# A minibinder against a DJ-1/PfpI domain-containing protein

The target was the DJ-1/PfpI domain-containing protein from Mycoplasma todarodis.

Target sequence: MNVGGDMKNIAILVADGFEDTELIGAIDFWTREEIDFDLISIHNKKEVKGSYFAKIDTIPIDGINFDNYEHLFIPGGKSGVHFQNFNRTTEIILDFYNKNKGVFAICAAPLLLHQANILKDKTFTCWPGLNLPKSTNSECEISGNVITGRDYLSTISFAKEVSKYIKK

Starting minibinder sequence: MASESLFRDPETGRVSLETMREKVDSGEIPKAGISPDDTEEQIKAKLEAAIDRLKERHGDSVNSDSIALYVAMQKLGLQ

A model of the two together, with the target as the first chain:
């Protein structure tokens, strides 16, 4: 029996203004799939608020060792401005990507992957309002270790493909 | 008594969107009435009103987890 408790499947980065459906829908699906995760606040707080009414308990990022996680997920929403202003966003994305770990993003969050320059040779989707070149309009795209989702309506399709990736 | 979630599945003990969908379908939980044509402000107003009704009817069972699941379900169109 593995009693370490220090290795988790997914590090989920969150900030105020996250899309409530994308985060809550995904973690609800993953919980039923017995995929574990931690919700990590880039604000270094114990609570973040969604764009609507969700309030979630989080782990402050200063207490996190990312080597304890197999994969990275970033939900979309209005939280994008906080990720853009956070000086470790690209560093963390590249750390997971370069270690060949899974990197998952939905809606507006694929912009962060684009800015980290990891989508250059990948098939990806994103929120259409980003107008990113070469983005498909699919609900979900899987390209190696990178999985992207289109919008909040794609949450379950995206979460399902992530689950398949982790379990294989 | 430990804090109870409004949407706990009695057989598994888990809180899920599936459990919430069942309670909305039965009429136990109100719909927010979100329409495809609603603006963001209209969605927020409808969700706030629906959350207030949840709190009035179910009291302490309406915690942060219950609210998060309700919002996600209503926006996914599971109404």
């Amino acid at each position: 029996m593995n009693v370490g408790g220090d290795m988790k499947n997914i590090a989920i980065l969150v900030a105020d203004g996250f899309e409530d459906t994308e985060l809550i829908g995904a973690i609800d699906f993953w919980t039923r799939e017995e995929i574990d995760f931690d919700l990590i606040s880039i604000h270094n707080k114990k609570e973040v608020k969604g764009s609507y009414f969700a309030k979630i308990d989080t782990i402050p990022i200063d207490g996190i060792n990312f080597d304890n996680y197999e994969h990275l997920f970033i939900p979309g929403g209005k939280s994008g401005v906080h990720f853009q202003n956070f000086n470790r966003t690209t560093e963390i994305i590249l750390d997971f990507y370069n270690k060949n770990k899974g990197v998952f993003a939905i809606c507006a969050a694929p912009l962060l992957l684009h800015q980290a320059n990891i989508l250059k040779d990948k098939t990806f989707t994103c929120w259409p309002g980003l107008n990113l070149p070469k983005s498909t309009n699919s609900e979900c795209e899987i390209s190696g270790n990178v999985i992207t989702g289109r919008d909040y309506l794609s949450t379950i399709s995206f979460a399902k493909e992530v689950s398949k990736y982790i379990k294989k | 008594m430990a804090s109870e979630s409004l949407f706990r599945d009695p057989e598994t003990g888990r809180v899920s969107l599936e459990t919430m969908r069942e309670k909305v379908d039965s009429g136990e939980i109100p719909k927010a009435g979100i329409s495809p044509d609603d603006t963001e402000e209209q969605i927020k107003a409808k969700l706030e009103a629906a959350i207030d009704r949840l709190k009035e009817r179910h009291g302490d069972s309406v915690n942060s987890d219950s609210i998060a699941l309700y919002v996600a379900m209503q926006k996914l169109g599971l109404q």

All the structures and binding effects described here were predicted by computation, and none was measured.

## Helix 2 and the loop before helix 1

The first mutant was K44S, and its predicted binding was weaker than that of the running best, at this point the starting design. K44, on the binder's helix 2, had lain against target Y52, with its positive charge near target K78. Serine removed that possible repulsion, but the binder could no longer be placed with confidence. The long lysine stem against the ring was probably worth more than the charge cost.

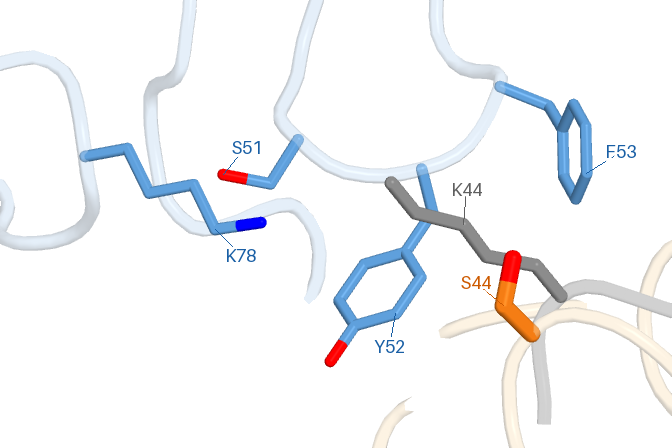
K44S beside target S51, Y52, F53 and K78, with the old side chain in gray, the new one in orange and the target's residues in blue. In every panel, a dashed line is a polar contact in that particular model; the text follows the consensus of the predictions, so the two can differ.

For S16Q, the computed result was a loss relative to the running best. The binder's S16 sat in a loop and only grazed target D28 and R32. Glutamine could in principle have reached further toward those charges, but no reliable binding arrangement emerged. Such faint original contacts did not explain the loss.

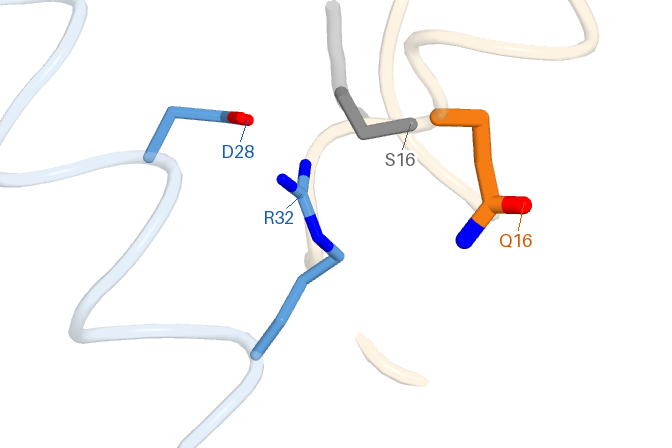
S16Q overlaid on the earlier design's pose, near target D28 and R32.

With L17R+K75I, binding was predicted to deteriorate. L17, on binder helix 1, had rested against target D28. K75, on binder helix 3, had formed a salt bridge with target E19, hydrogen-bonded to Y52 and lain along the rings of Y52 and Y152. The mutant's position on the target was uncertain, and this pair alone could not show which change did the damage.

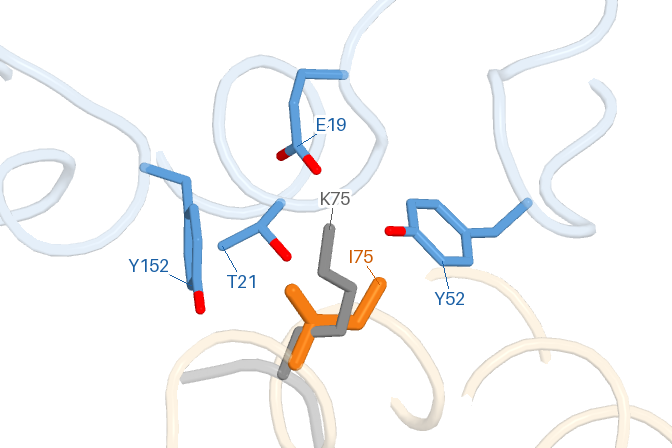
K75I overlaid on the earlier design's pose, among target E19, T21, Y52 and Y152.

## The faces of helices 2 and 3

Grafting R14K+A68I onto the running best loosened its modelled grip on the target. The binder's loop residue R14 had just brushed target T31 and R32, whereas its A68 sat against target I24 and A54. No dependable pose was found. A branched isoleucine may have been too bulky for the space the alanine filled, though the loop change could also have contributed.

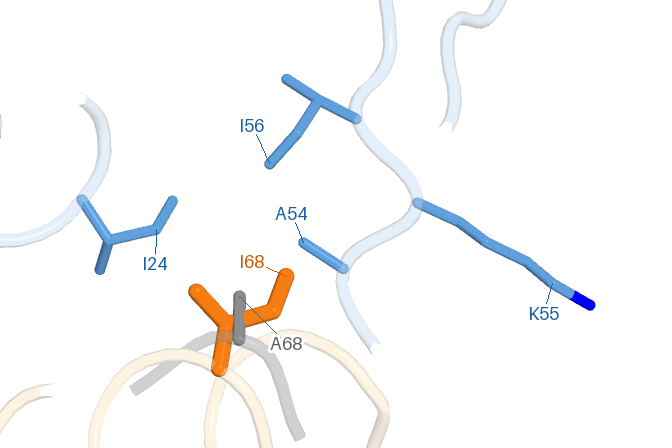
A68I with target I24, A54, K55 and I56.

The L76A mutant looked, in the prediction, like a worse binder than the running best. L76 had covered target T21 from the far end of binder helix 3, and with only a methyl group there the complex became poorly defined. The leucine's reach probably helped to hold that end of the helix down.

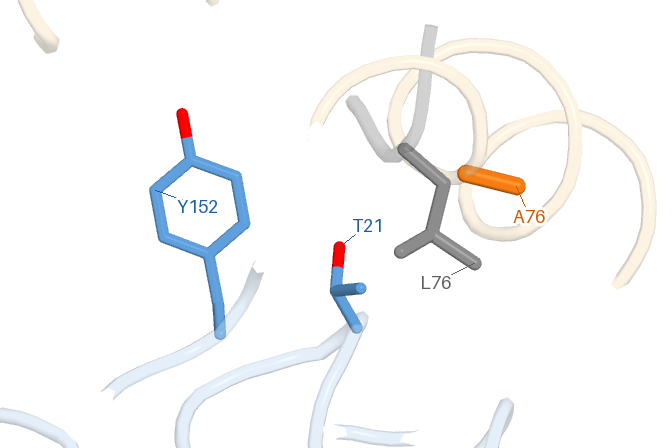
L76A overlaid on the earlier design's pose, beside target T21 and Y152.

Next came I43M+K44Y, whose computed binding was weaker than that of the running best. Binder I43 and K44 had both leaned on target Y52. Methionine and tyrosine can each make good partners for an aromatic ring, yet they gave no convincing pose here. Their effects could not be separated, although the result agreed with K44S in suggesting that lysine suited position 44.

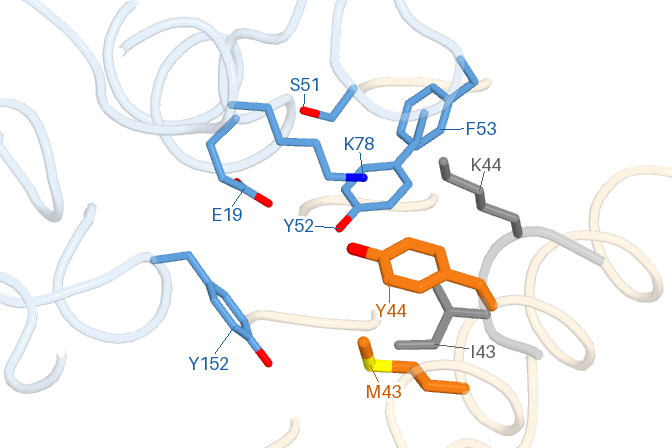
I43M+K44Y with target Y52 and its neighbours, including S51, F53 and K78.

For L69Y, the predicted result was a gain over the running best, and the change was carried forward. Like the leucine, the binder's new tyrosine lay against target I24 and D28, and elsewhere binder R14 settled onto target T31. A broad ring with a polar tip plausibly suited a patch where a hydrophobic side chain adjoined an acid, and it may have helped seat the loop as well.

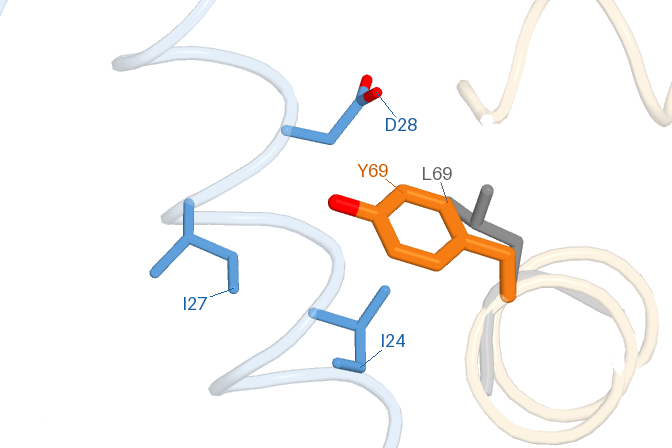
L69Y with target I24, I27 and D28.

## Helix 3 opposite target E19, Y52 and Y152

With A68N+K75A, binding was expected to deteriorate sharply, and the binder had no well-defined seat on the target. Asparagine put a larger, polar group where binder A68 had met target I24 and A54. Alanine removed the charge with which binder K75 had paired with target E19, along with the stem that had lain on Y52 and Y152. Either change, or both, could have been responsible.

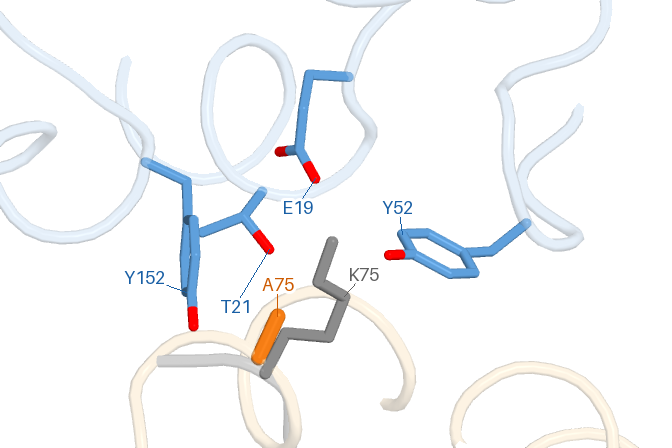
K75A with target E19, T21, Y52 and Y152.

Putting K75V alone into the running best loosened its predicted grip. The valine touched target T21 and Y152, and binder A72 also came against T21, but the salt bridge to target E19 and the packing against Y52 were gone. The new contacts apparently did not make up the difference.

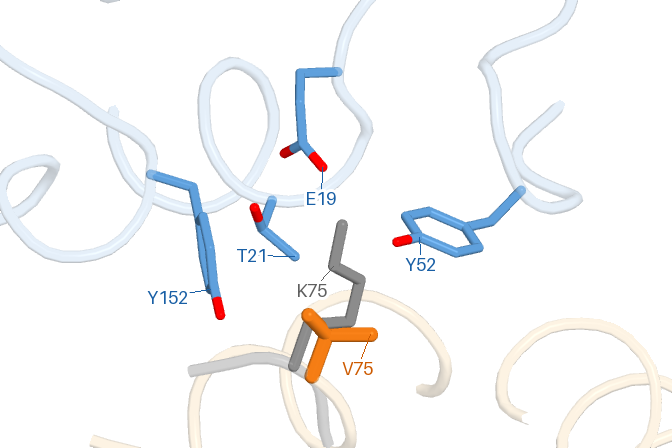
K75V among target E19, T21, Y52 and Y152.

The K75I mutant was modelled as neither a better nor a worse binder than the running best, so the lysine stayed. Isoleucine also gave up the salt bridge, but unlike valine it reached target Y52 as well as T21 and Y152. Binder A72 again met T21, and binder E18 gained a salt bridge with target R32. Enough hydrophobic reach could apparently stand in for the charge, perhaps helped by that new pairing. This cast suspicion on L17R in the earlier double mutant, although that design had lacked Y69.

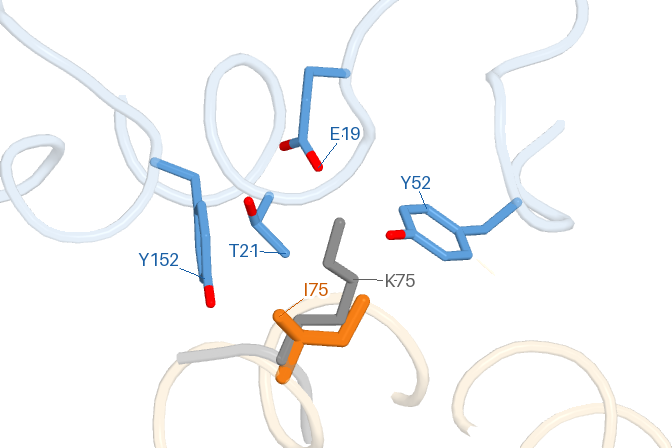
K75I beside target E19, T21, Y52 and Y152.

## Around target F53 and I24

The next mutant was I51M, and its predicted binding was weaker than that of the running best. Both side chains reached from binder helix 2 to target F53, so the contacts did not account for the difference. One possibility was that the more flexible methionine cost more to hold in place against the ring.

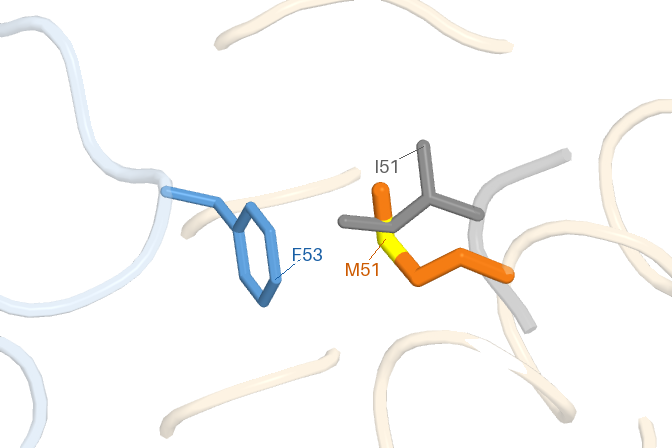
I51M beside target F53.

For I51L+S64N, the calculation gave a gain over the running best, and both changes were kept. Binder L51 still sat on target F53, while N64, on binder helix 3, made real contact with target K55, which the serine had only skimmed. The longer asparagine was a tempting explanation, but leucine may equally have fitted the ring better, and neither change was tested alone.

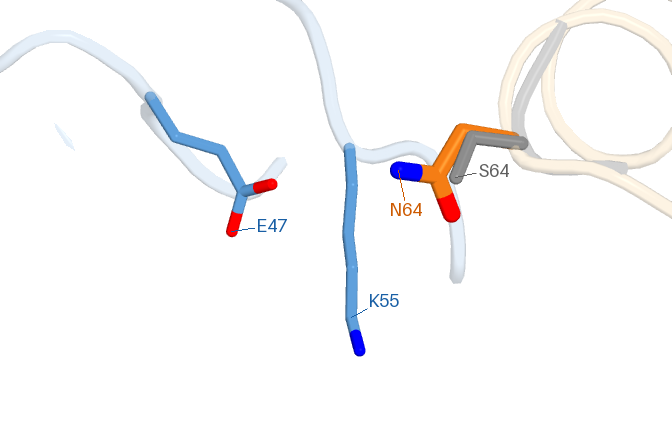
S64N with target E47 and K55.

With E40S+A72T, the modelled binding deteriorated. Binder E40 had formed a salt bridge with target K78, whereas serine hardly reached even target Y52. Binder T72 kept the alanine's contact with target I24, added T21 and hydrogen-bonded to the backbone of D20. The lost charge pair may have outweighed these additions, or the branched threonine may have sat awkwardly in the helix.

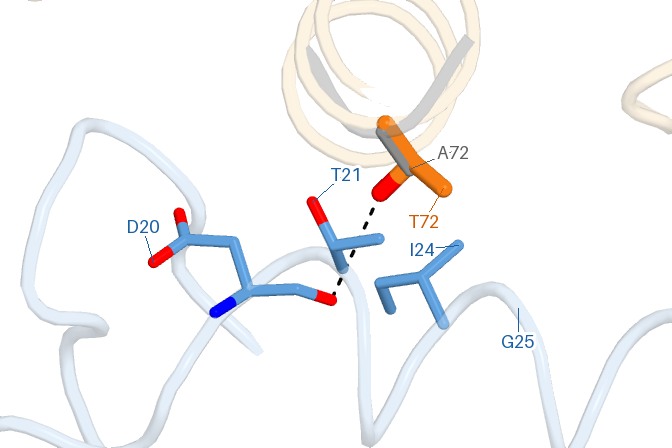
A72T with target D20, T21, I24 and G25.

Grafting Y69K onto the running best greatly loosened its computed grip. A lysine might have paired with target D28, but it made only glancing contact with D28 and I24, both of which the binder's tyrosine had covered. Taken with the leucine and tyrosine results, this suggested that the position depended on packing surface more than on complementary charge.

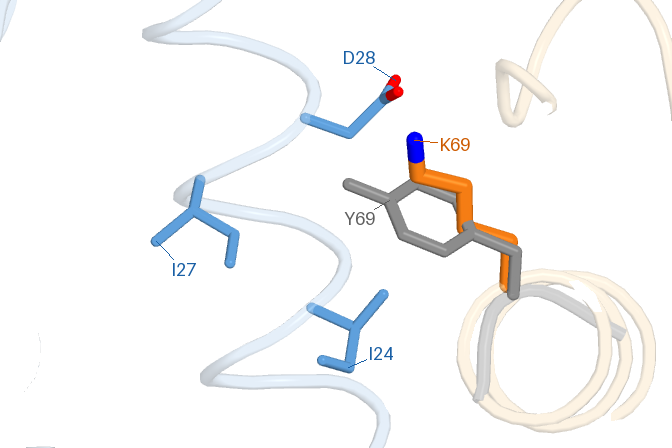
Y69K beside target I24, I27 and D28.

The L47P mutant was predicted to be a far worse binder than the running best, and it gave no trustworthy pose. Binder L47 had lain against both target Y52 and F53. Proline lacks leucine's reach and cannot donate a backbone hydrogen bond, so it probably distorted helix 2 as well as stripping away that packing.

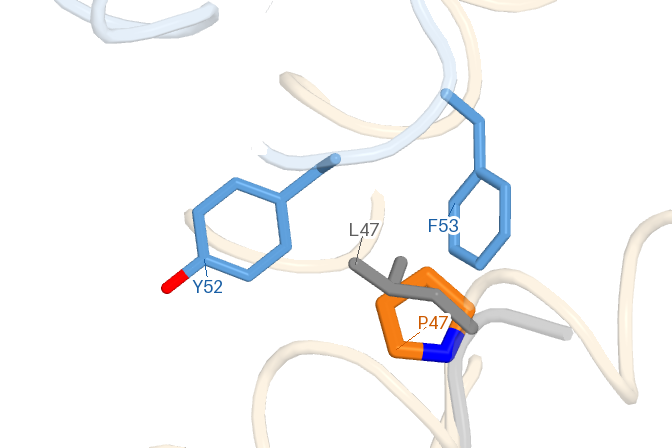
L47P overlaid on the earlier design's pose, beside target Y52 and F53.

Then came V71I, whose predicted binding was on par with that of the running best, and the valine was retained. Binder V71 touched target D20 and F53, and isoleucine extended this to Y52 and A54. There seemed to be room for the extra carbon, but the wider contact brought no evident benefit.

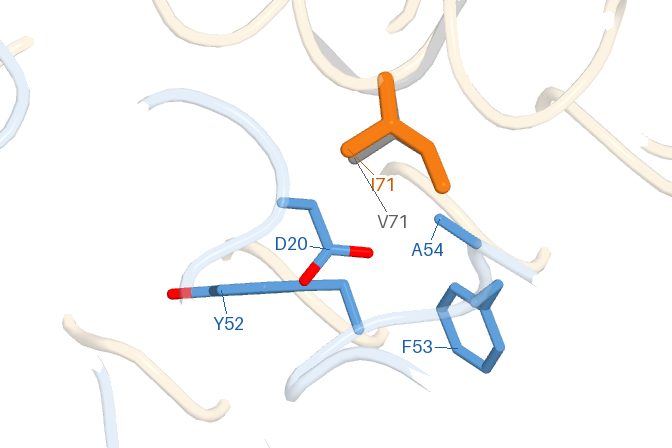
V71I among target D20, Y52, F53 and A54.

## Positions set back from the contact surface

For M20E, the predicted result was a loss relative to the running best. Neither side chain at this position on binder helix 1 made lasting contact with the target. Binder E40 gained contact with target Y52, which did not explain a loss. If the methionine helped pack the binder's own helices, a charge there may have unsettled the fold.

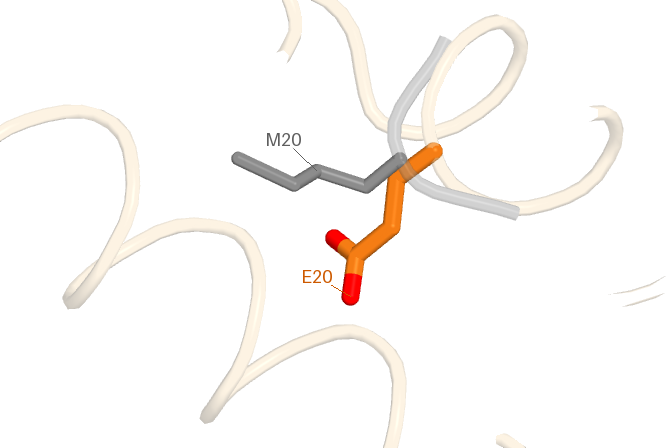
M20E, with no target residue close enough to be drawn.

With Q74S, binding was predicted to improve, and the change was kept. Neither glutamine nor serine at this position on binder helix 3 engaged the target consistently. Binder E40 came against target Y52, but it had done so in M20E too, so that contact alone could not explain the gain. The effect was presumably indirect.

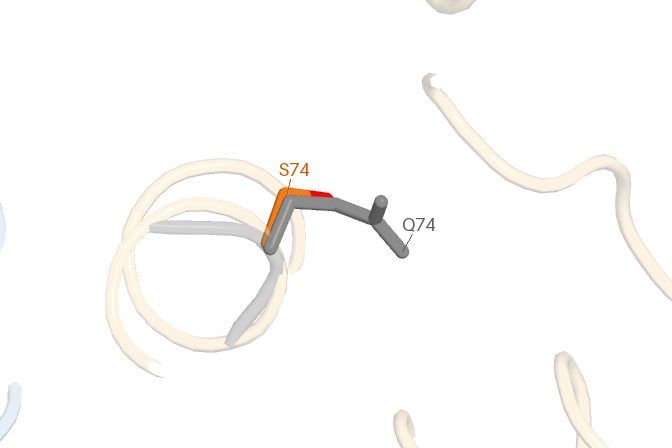
Q74S, with no target residue near enough to be shown.

## The interface as a whole

The best design overall carried I51L+S64N+L69Y+Q74S. It was predicted to bind far better than the starting design, and its interface was modelled with confidence.

Final sequence: MASESLFRDPETGRVSLETMREKVDSGEIPKAGISPDDTEEQIKAKLEAALDRLKERHGDSVNNDSIAYYVAMSKLGLQ

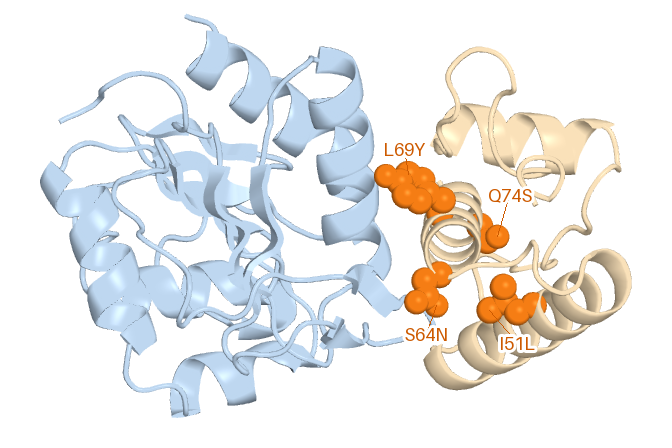
The whole final complex, with the target in pale blue, the binder in pale orange and the side chains that differ from the start as orange spheres.

The predictions favored a binder that surrounded target Y52 and F53 with aliphatic surface. Binder I43, K44 and L47 lay against Y52, while binder L47, E48, L51, I67 and V71 gathered around F53. Position 71 accepted valine or isoleucine. Position 75 seemed to need enough length to reach both target Y52 and Y152, either as lysine, which also paired with target E19, or as isoleucine.

Along target T21, I24 and D28, the favored binder had small alanines at 68 and 72, leucines at 17 and 76, and a broad side chain at 69, where tyrosine did better than leucine and far better than lysine. At the edges, it kept an acid at 40 opposite target K78 and an asparagine at 64 against target K55, though neither was tested in isolation. Away from the target, methionine was preferred to glutamate at 20, and serine to glutamine at 74.

The predictions argued against shortening the binder's side chains at 44, 75 or 76, and against glutamine at 16 or methionine at 51. Among single changes, they argued most strongly against a proline at 47 in helix 2 and against trading the ring at 69 for a lysine.